How can a small protein grip an exposed strand that offers backbone hydrogen bonds but is lined with glutamates and flanked by aromatic rings? That was the problem posed by this site on a large polyvalent protein-associated domain-containing protein from candidate phyla bacteria. Every structure and outcome here came from computation, with no assay behind it.

The target sequence was: MMYKTYKDKIKKIFDKTEKVKCPAFDNEEINFNAKGINHLLFKGDRSQRDSKRIETNIRLLPSAIYLLQNATFWQEESTYEKGERIYKYWAFEAVVKDRRIKVIVRQVGNSKKHFWSVIPAWRRDKFGILNAKSRNLEEWES

The starting 66-residue minibinder was: MISFEDVERNPELRALAEYGAELSRNGRPVRVSARFVDDEGNEHDLTLFAFDGELPRIRHHVRAAQ

A model of the two together, with the target as the first chain:
Amino acid sequence: MMYKTYKDKIKKIFDKTEKVKCPAFDNEEINFNAKGINHLLFKGDRSQRDSKRIETNIRLLPSAIYLLQNATFWQEESTYEKGERIYKYWAFEAVVKDRRIKVIVRQVGNSKKHFWSVIPAWRRDKFGILNAKSRNLEEWES
Amino acid sequence: MISFEDVERNPELRALAEYGAELSRNGRPVRVSARFVDDEGNEHDLTLFAFDGELPRIRHHVRAAQ
Repeated sequence: MMYKTYKDKIKKIFDKTEKVKCPAFDNEEINFNAKGINHLLFKGDRSQRDSKRIETNIRLLPSAIYLLQNATFWQEESTYEKGERIYKYWAFEAVVKDRRIKVIVRQVGNSKKHFWSVIPAWRRDKFGILNAKSRNLEEWES
Repeated sequence: MISFEDVERNPELRALAEYGAELSRNGRPVRVSARFVDDEGNEHDLTLFAFDGELPRIRHHVRAAQ
């Protein structure tokens, strides 16, 4: 029952959005498609994510869309190479509506980029880079 | 994918990040790198970019074992 409700909420947002242009990728479009929906609902082993985690991430989707539409800079990038398959990931962190979030964009091979994940990004590291000194979205443009 | 969280949790990577960040405190960009092979045989190339006492960017490349 709750799983179908979560999927319906996510699909409503994804269908309304479809794509966003992201300044960090020279306004290249990022798709909001089934890959993102499935990753919000399921772990890599296809087991369902904790419902509280899903609910939190659904609440963050509007902020994730806003972040991707305005971000000029990503903080983490990763390439995973296995044989001829190449997977690329970019993580964006920003404070949006007083909440620090992390949004991940994924690309498989040369296909179009798609939304992969949004989560709260909260740290208490004494190092300070990713904790209470989170930069506002405006600071990304400097 | 090696994230900032993974760097914080790994003492050696954390020490590398703190070293790079300290070297960068005068406003000079600093990059520090690590290459290693994990328990599954995958090759990892990690670059941490430090600037002005912060770590604004991570780049991570994994080449899977055959």

The binder's third strand paired with the target's backbone from Gln75 to Glu81, while Phe4, in its first helix, rested against target Gln75 and Glu76. This design was the first reference, meaning the best so far, on which each round was built and against which it was judged. Every residue I number above 66 belongs to the target, and the rest to the binder.

The first round put isoleucine in place of Phe4, arginine in place of Glu5, and valine in place of both Leu55 and Ile58. Predicted engagement was reduced. Ile4 reached target Phe127 but gave up the ring's contacts with Gln75, Glu76 and Leu130. Arg5 escaped nearby like charges but forfeited the salt bridge to Lys102, and binder Glu8 lost its bridge to Arg123. Val55 met Arg123, and Val58 kept the strand pairing. The lost packing and bridges plausibly mattered, though no substitution was isolated.

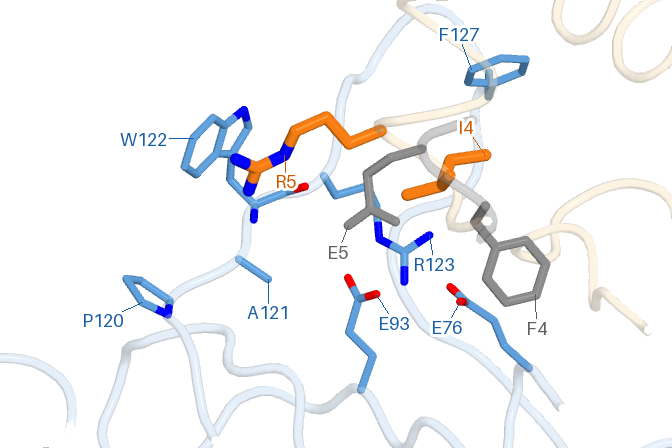
Isoleucine in place of Phe4 and arginine in place of Glu5, with target Glu76, Trp122 and Phe127; old side chains are gray, new ones orange and target residues blue. These views use one predicted model apiece and draw its polar contacts as dashes; the description keeps to bonds found in a majority of the models.

Next came threonine in place of Ser3, and the computed outcome was a large loss. This loop serine had only grazed target Glu76 and Lys102, and the variant could not be placed reliably. The contacts did not explain why an added methyl group cost so much.

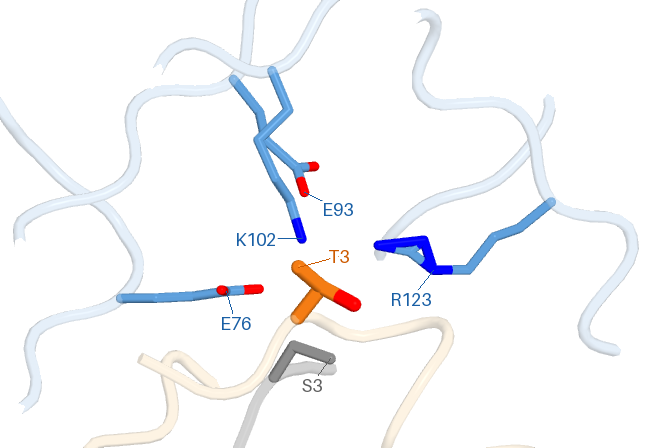
Threonine in place of Ser3, laid onto the earlier pose, with target Glu76 and Lys102.

Round three combined arginine in place of both Ser3 and Glu8, glycine in place of Glu18, and glutamine in place of His61. The prediction was far worse, with no dependable pose. Glu8 had paired with target Arg123, so reversing its charge may have created repulsion. His61's hydrogen bond to Glu81 was also at risk, and glycine could have loosened the second helix.

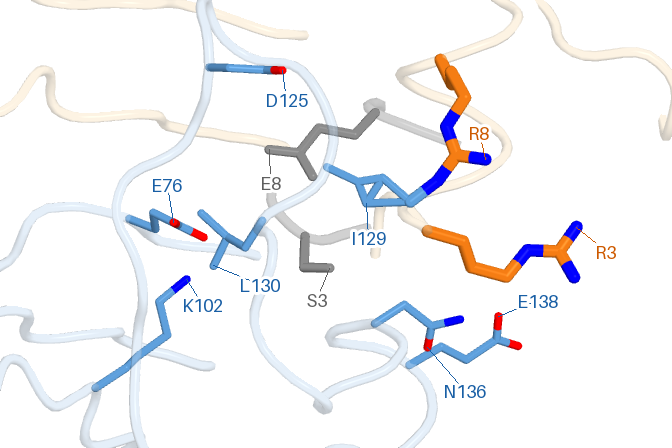
Arginine in place of Glu8 and Ser3, with target Glu76, Lys102 and Asp125.

With valine in place of Ala17 and tyrosine in place of Ala64, modelled binding was greatly diminished. Ala17 had merely brushed target Phe127, whereas Ala64, just past the third strand, lay against Tyr80 and Lys82 and bonded to Glu81's backbone. A bulky ring might have crowded that spot, but the new arrangement was too uncertain to tell.

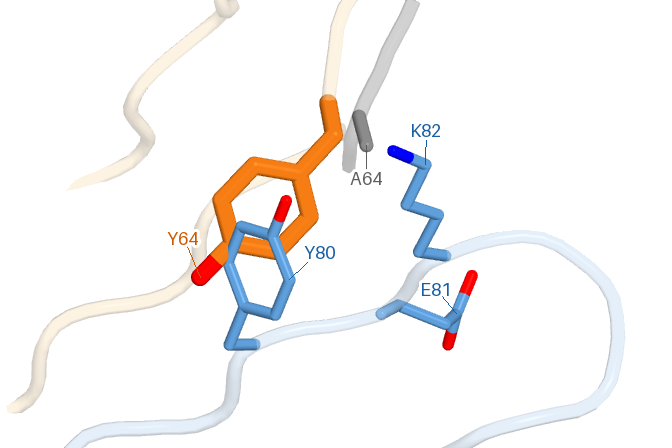
Tyrosine in place of Ala64, laid onto the earlier pose, with target Tyr80, Glu81 and Lys82.

Tyrosine in place of His60 gave a binder predicted to be much looser than the reference. The histidine had sat within the paired strand, backbone-bonded to target Glu77 and Thr79 and leaning on Ser78. No convincing pose emerged, perhaps because the longer ring did not fit there.

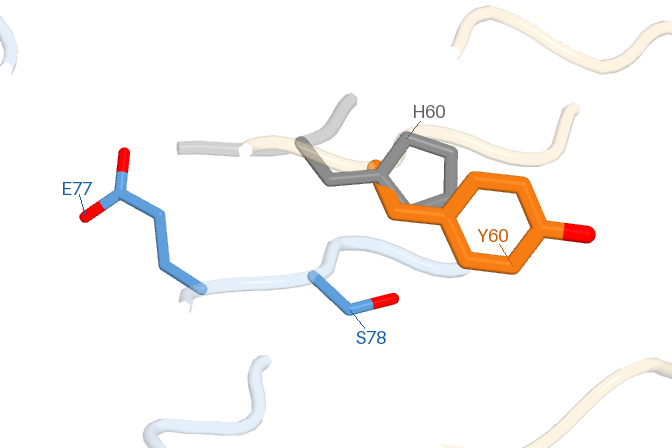
Tyrosine in place of His60, with target Glu77 and Ser78.

Leucine in place of Glu8, together with valine in place of Ile58, compromised predicted affinity and left the docking uncertain. Leucine could not reproduce the salt bridge to target Arg123. Valine had preserved the backbone pairing in round one, which made the missing charge a reasonable suspect, although valine was never tested alone.

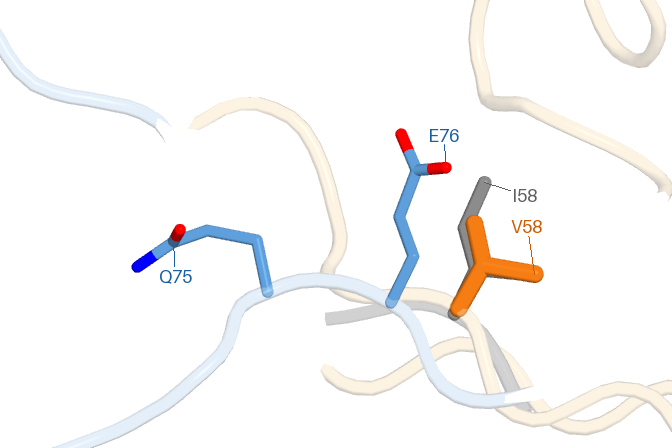
Valine in place of Ile58, with target Gln75 and Glu76.

Round seven put valine in place of both Phe4 and Glu18, isoleucine in place of Ala21, and glutamate in place of Leu55. Computed engagement fell sharply, and no trustworthy complex resulted. Of the original residues, only Phe4 had made substantial contact, so losing its ring beside target Gln75 and Glu76 was a plausible cause.

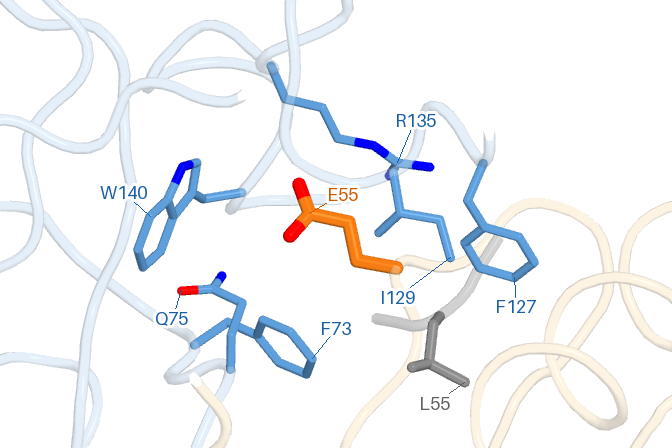
Glutamate in place of Leu55, laid onto the earlier pose, with target Phe73, Phe127 and Arg135.

For phenylalanine in place of Ala50, the predicted outcome was essentially no change. Neither residue at this second-strand position held a steady target contact. Elsewhere, Glu8's bridge to target Arg123 and His60's packing against Ser78 disappeared, suggesting that the bridge itself was dispensable. The starting design remained the reference.

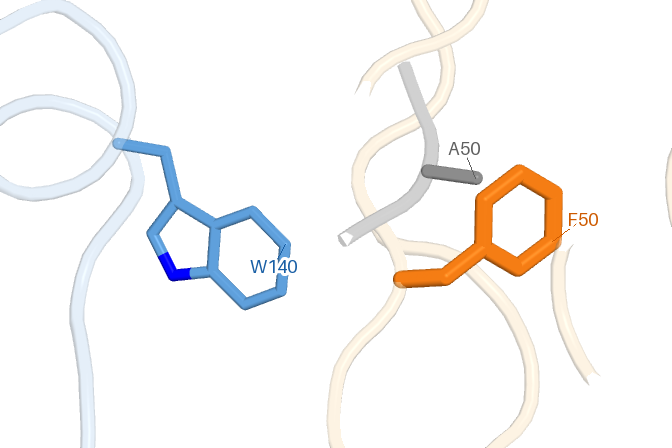
Phenylalanine in place of Ala50, with target Trp140.

Round nine tried leucine in place of Phe49 and histidine in place of Val62, and the prediction was better. On the second strand, Leu49 settled against target Trp140, where phenylalanine had found no lasting partner. His62 kept valine's backbone bonds to Thr79 and Glu81 and its contact with Tyr80, while binder Pro56 gained Phe73. Added hydrophobic packing may have helped, but neither substitution could claim the credit alone. Both entered the reference.

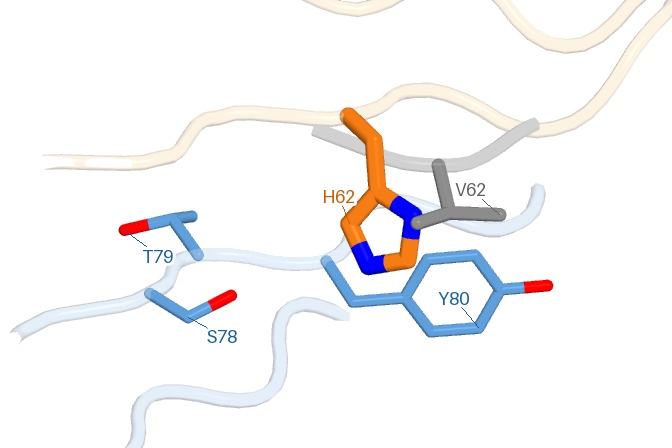
Histidine in place of Val62, with target Ser78, Thr79 and Tyr80.

With tryptophan in place of Pro56, modelled binding was enhanced, and the substitution was kept. Proline, early in the third strand, had touched target Phe73 and Leu137. Tryptophan initially showed only the Phe73 contact, which did not explain the gain. Later models of designs carrying it added Phe127, Lys133 and Leu137, suggesting that the broad indole covered a largely hydrophobic patch.

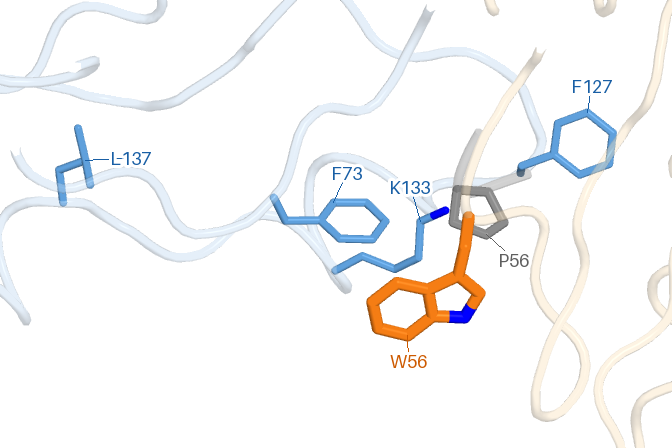
Tryptophan in place of Pro56, with target Phe73, Phe127, Lys133 and Leu137.

Round eleven put methionine in place of Ile2, threonine in place of Ser3, aspartate in place of His60, and valine back in place of His62. This binder was predicted to be tighter and became the reference. Met2 only skimmed the target, but Thr3 packed against Glu76, and binder Met1 gained Glu76, Trp90 and Ala91. Asp60 retained the backbone pairing while shedding histidine's Ser78 contacts, and Val62 kept the same partners as His62. Binder Glu5 no longer sat near the like charge of Glu93, although the second helix lost contacts with Lys126 and Phe127. Threonine alone had fared badly, so its effect either depended on context or was outweighed here.

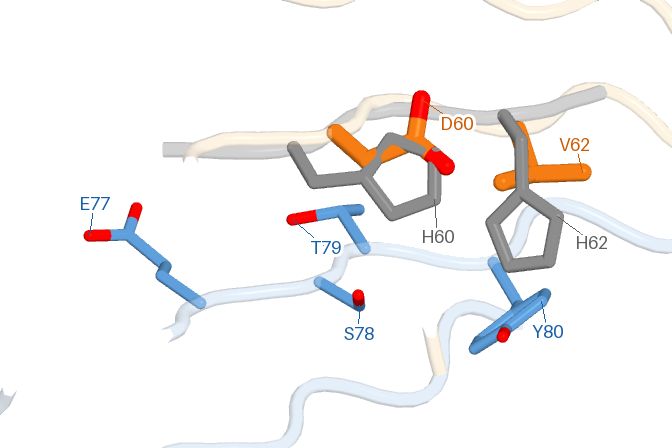
Valine in place of His62 and aspartate in place of His60, with target Glu77 through Tyr80.

Leucine in place of Met1, histidine in place of Trp56, aspartate in place of Arg59 and tryptophan in place of Ala64 together severely compromised predicted affinity. With no reliable pose, only the old contacts offered clues. Met1 and Trp56 had both packed extensively, Ala64 had adjoined target Lys82, and Arg59 had formed a salt bridge with Glu77, which aspartate would tend to repel. Any of these could have mattered.

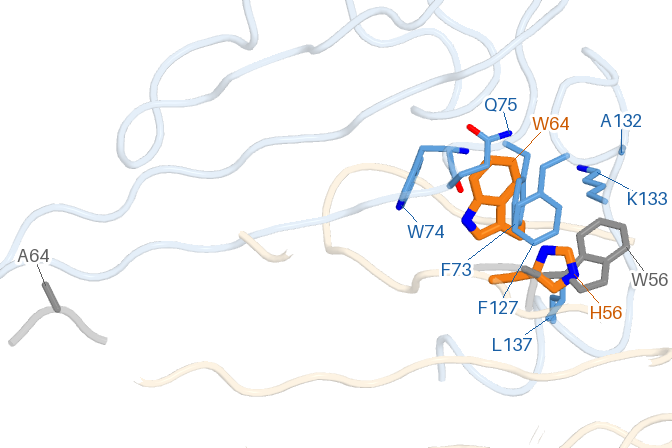
Tryptophan in place of Ala64 and histidine in place of Trp56, laid onto the earlier pose, with target Phe73, Phe127 and Leu137.

Then came arginine in place of Asp60, and computed engagement was greatly reduced. The backbone bonds to target Glu77 and Thr79 survived, and binder Phe51 and Trp56 even gained contact with Arg135, so the contacts did not account for the loss. Taken with the tyrosine result, it hinted that this position disfavored large side chains.

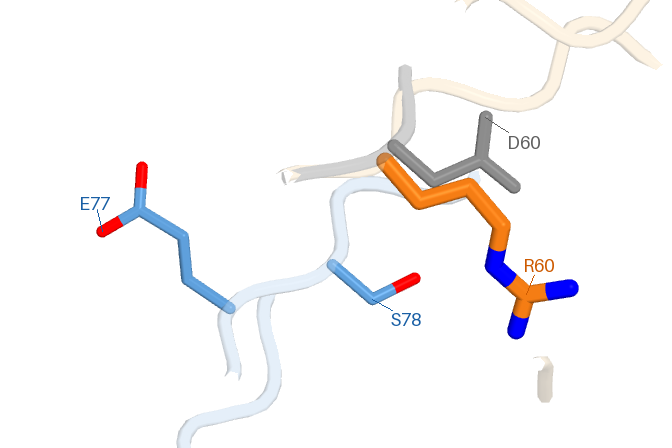
Arginine in place of Asp60, with target Glu77 and Ser78.

For glycine in place of Phe4, the modelled outcome was a heavy loss. Phenylalanine had lain against target Gln75, Glu76, Arg123 and Phe127, and glycine held none of them. The binder shifted, and its Met1 lost Glu76, Trp90 and Ala91. The ring apparently anchored this end of the binder, though glycine may also have weakened the helix.

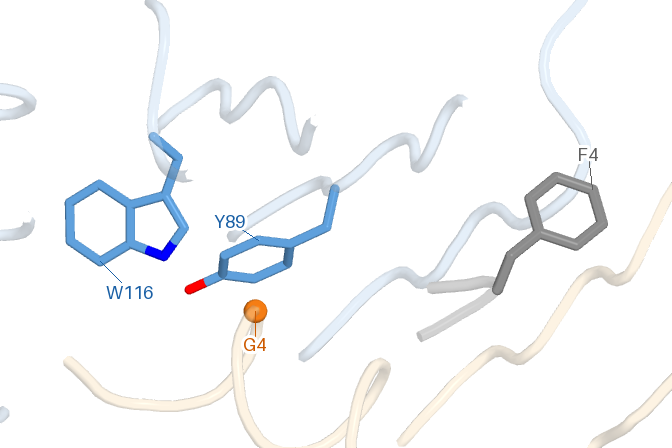
Glycine in place of Phe4, with the old binder laid onto the new pose and target Tyr89 and Trp116 drawn.

With alanine in place of Glu54, the prediction was about the same, and the reference stood. The salt bridge from the start of the third strand to target Lys126 vanished, while Ala54 grazed Phe127 and neighboring Leu55 packed against it. Either the bridge contributed little or the new packing compensated.

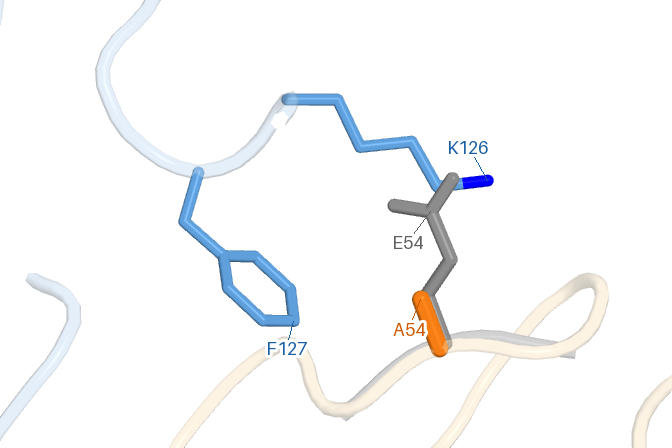
Alanine in place of Glu54, with target Lys126 and Phe127.

Round sixteen put tyrosine in place of Met2 and phenylalanine in place of Arg63, and expected binding was strongly diminished. Met2 had made only glancing contacts, whereas Arg63 had rested against target Glu81. Removing a positive charge beside that glutamate may have hurt, but the pose was too doubtful to assign blame.

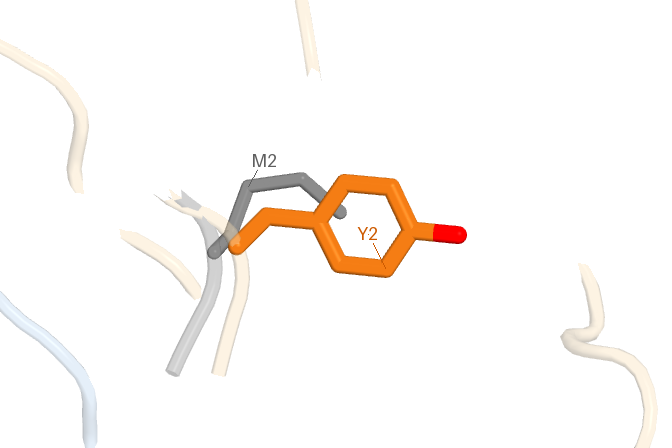
Tyrosine in place of Met2, laid onto the earlier pose, with no target residue near enough to draw.

Asparagine in place of Asp60 gave a binder predicted to be on par with the reference, and it was not kept. Pairing with target Glu77 and Thr79 persisted, and binder Met2 gained a backbone hydrogen bond to Ser78. Because asparagine is neutral and similar in size, compactness seemed more important here than charge.

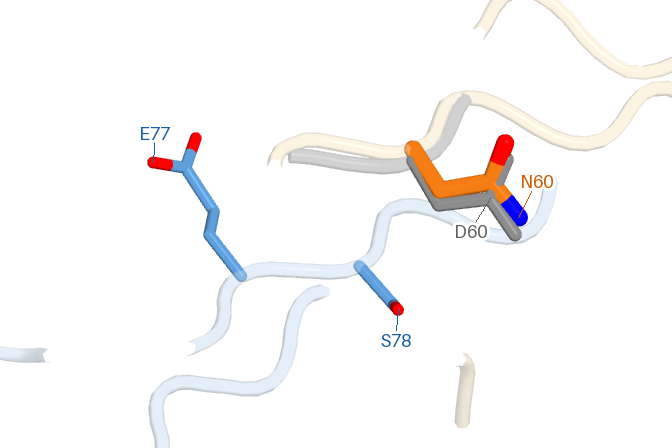
Asparagine in place of Asp60, with target Glu77 and Ser78.

The best design overall came from round eleven and was predicted to bind far better than the start. It carried Met2, Thr3, Leu49, Trp56 and Asp60.

Its sequence was: MMTFEDVERNPELRALAEYGAELSRNGRPVRVSARFVDDEGNEHDLTLLAFDGELWRIRDHVRAAQ

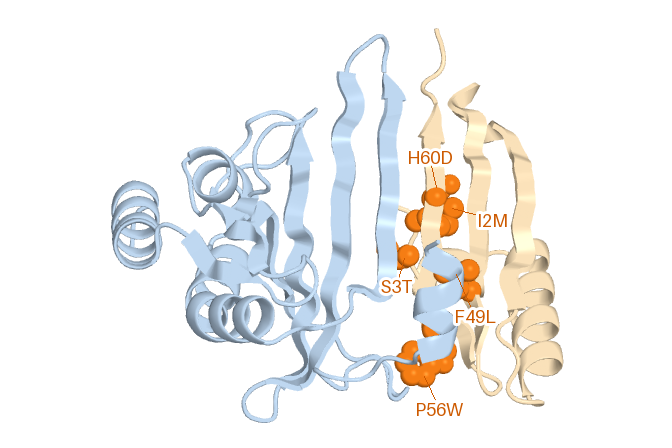
The final complex, with the target pale blue, the binder pale orange and side chains that differ from the start as orange spheres.

So what did this target want? The predictions favored a strand whose backbone, at binder positions 58, 60, 62 and 64, paired with target Gln75 through Glu81, with a compact polar residue, aspartate or asparagine, at 60. Arg59, His61 and Arg63 met the target's glutamates, although none was tested alone. Around that strand, the predictions favored hydrophobic packing, most clearly from phenylalanine at 4 and tryptophan at 56, and less certainly from methionine at 1 and leucine at 49. They argued against removing the ring at 4 or putting tyrosine or arginine at 60. More tentatively, since these came only in combinations, they also disfavored bulky aromatics at 64 and charge reversals at 8 and 59.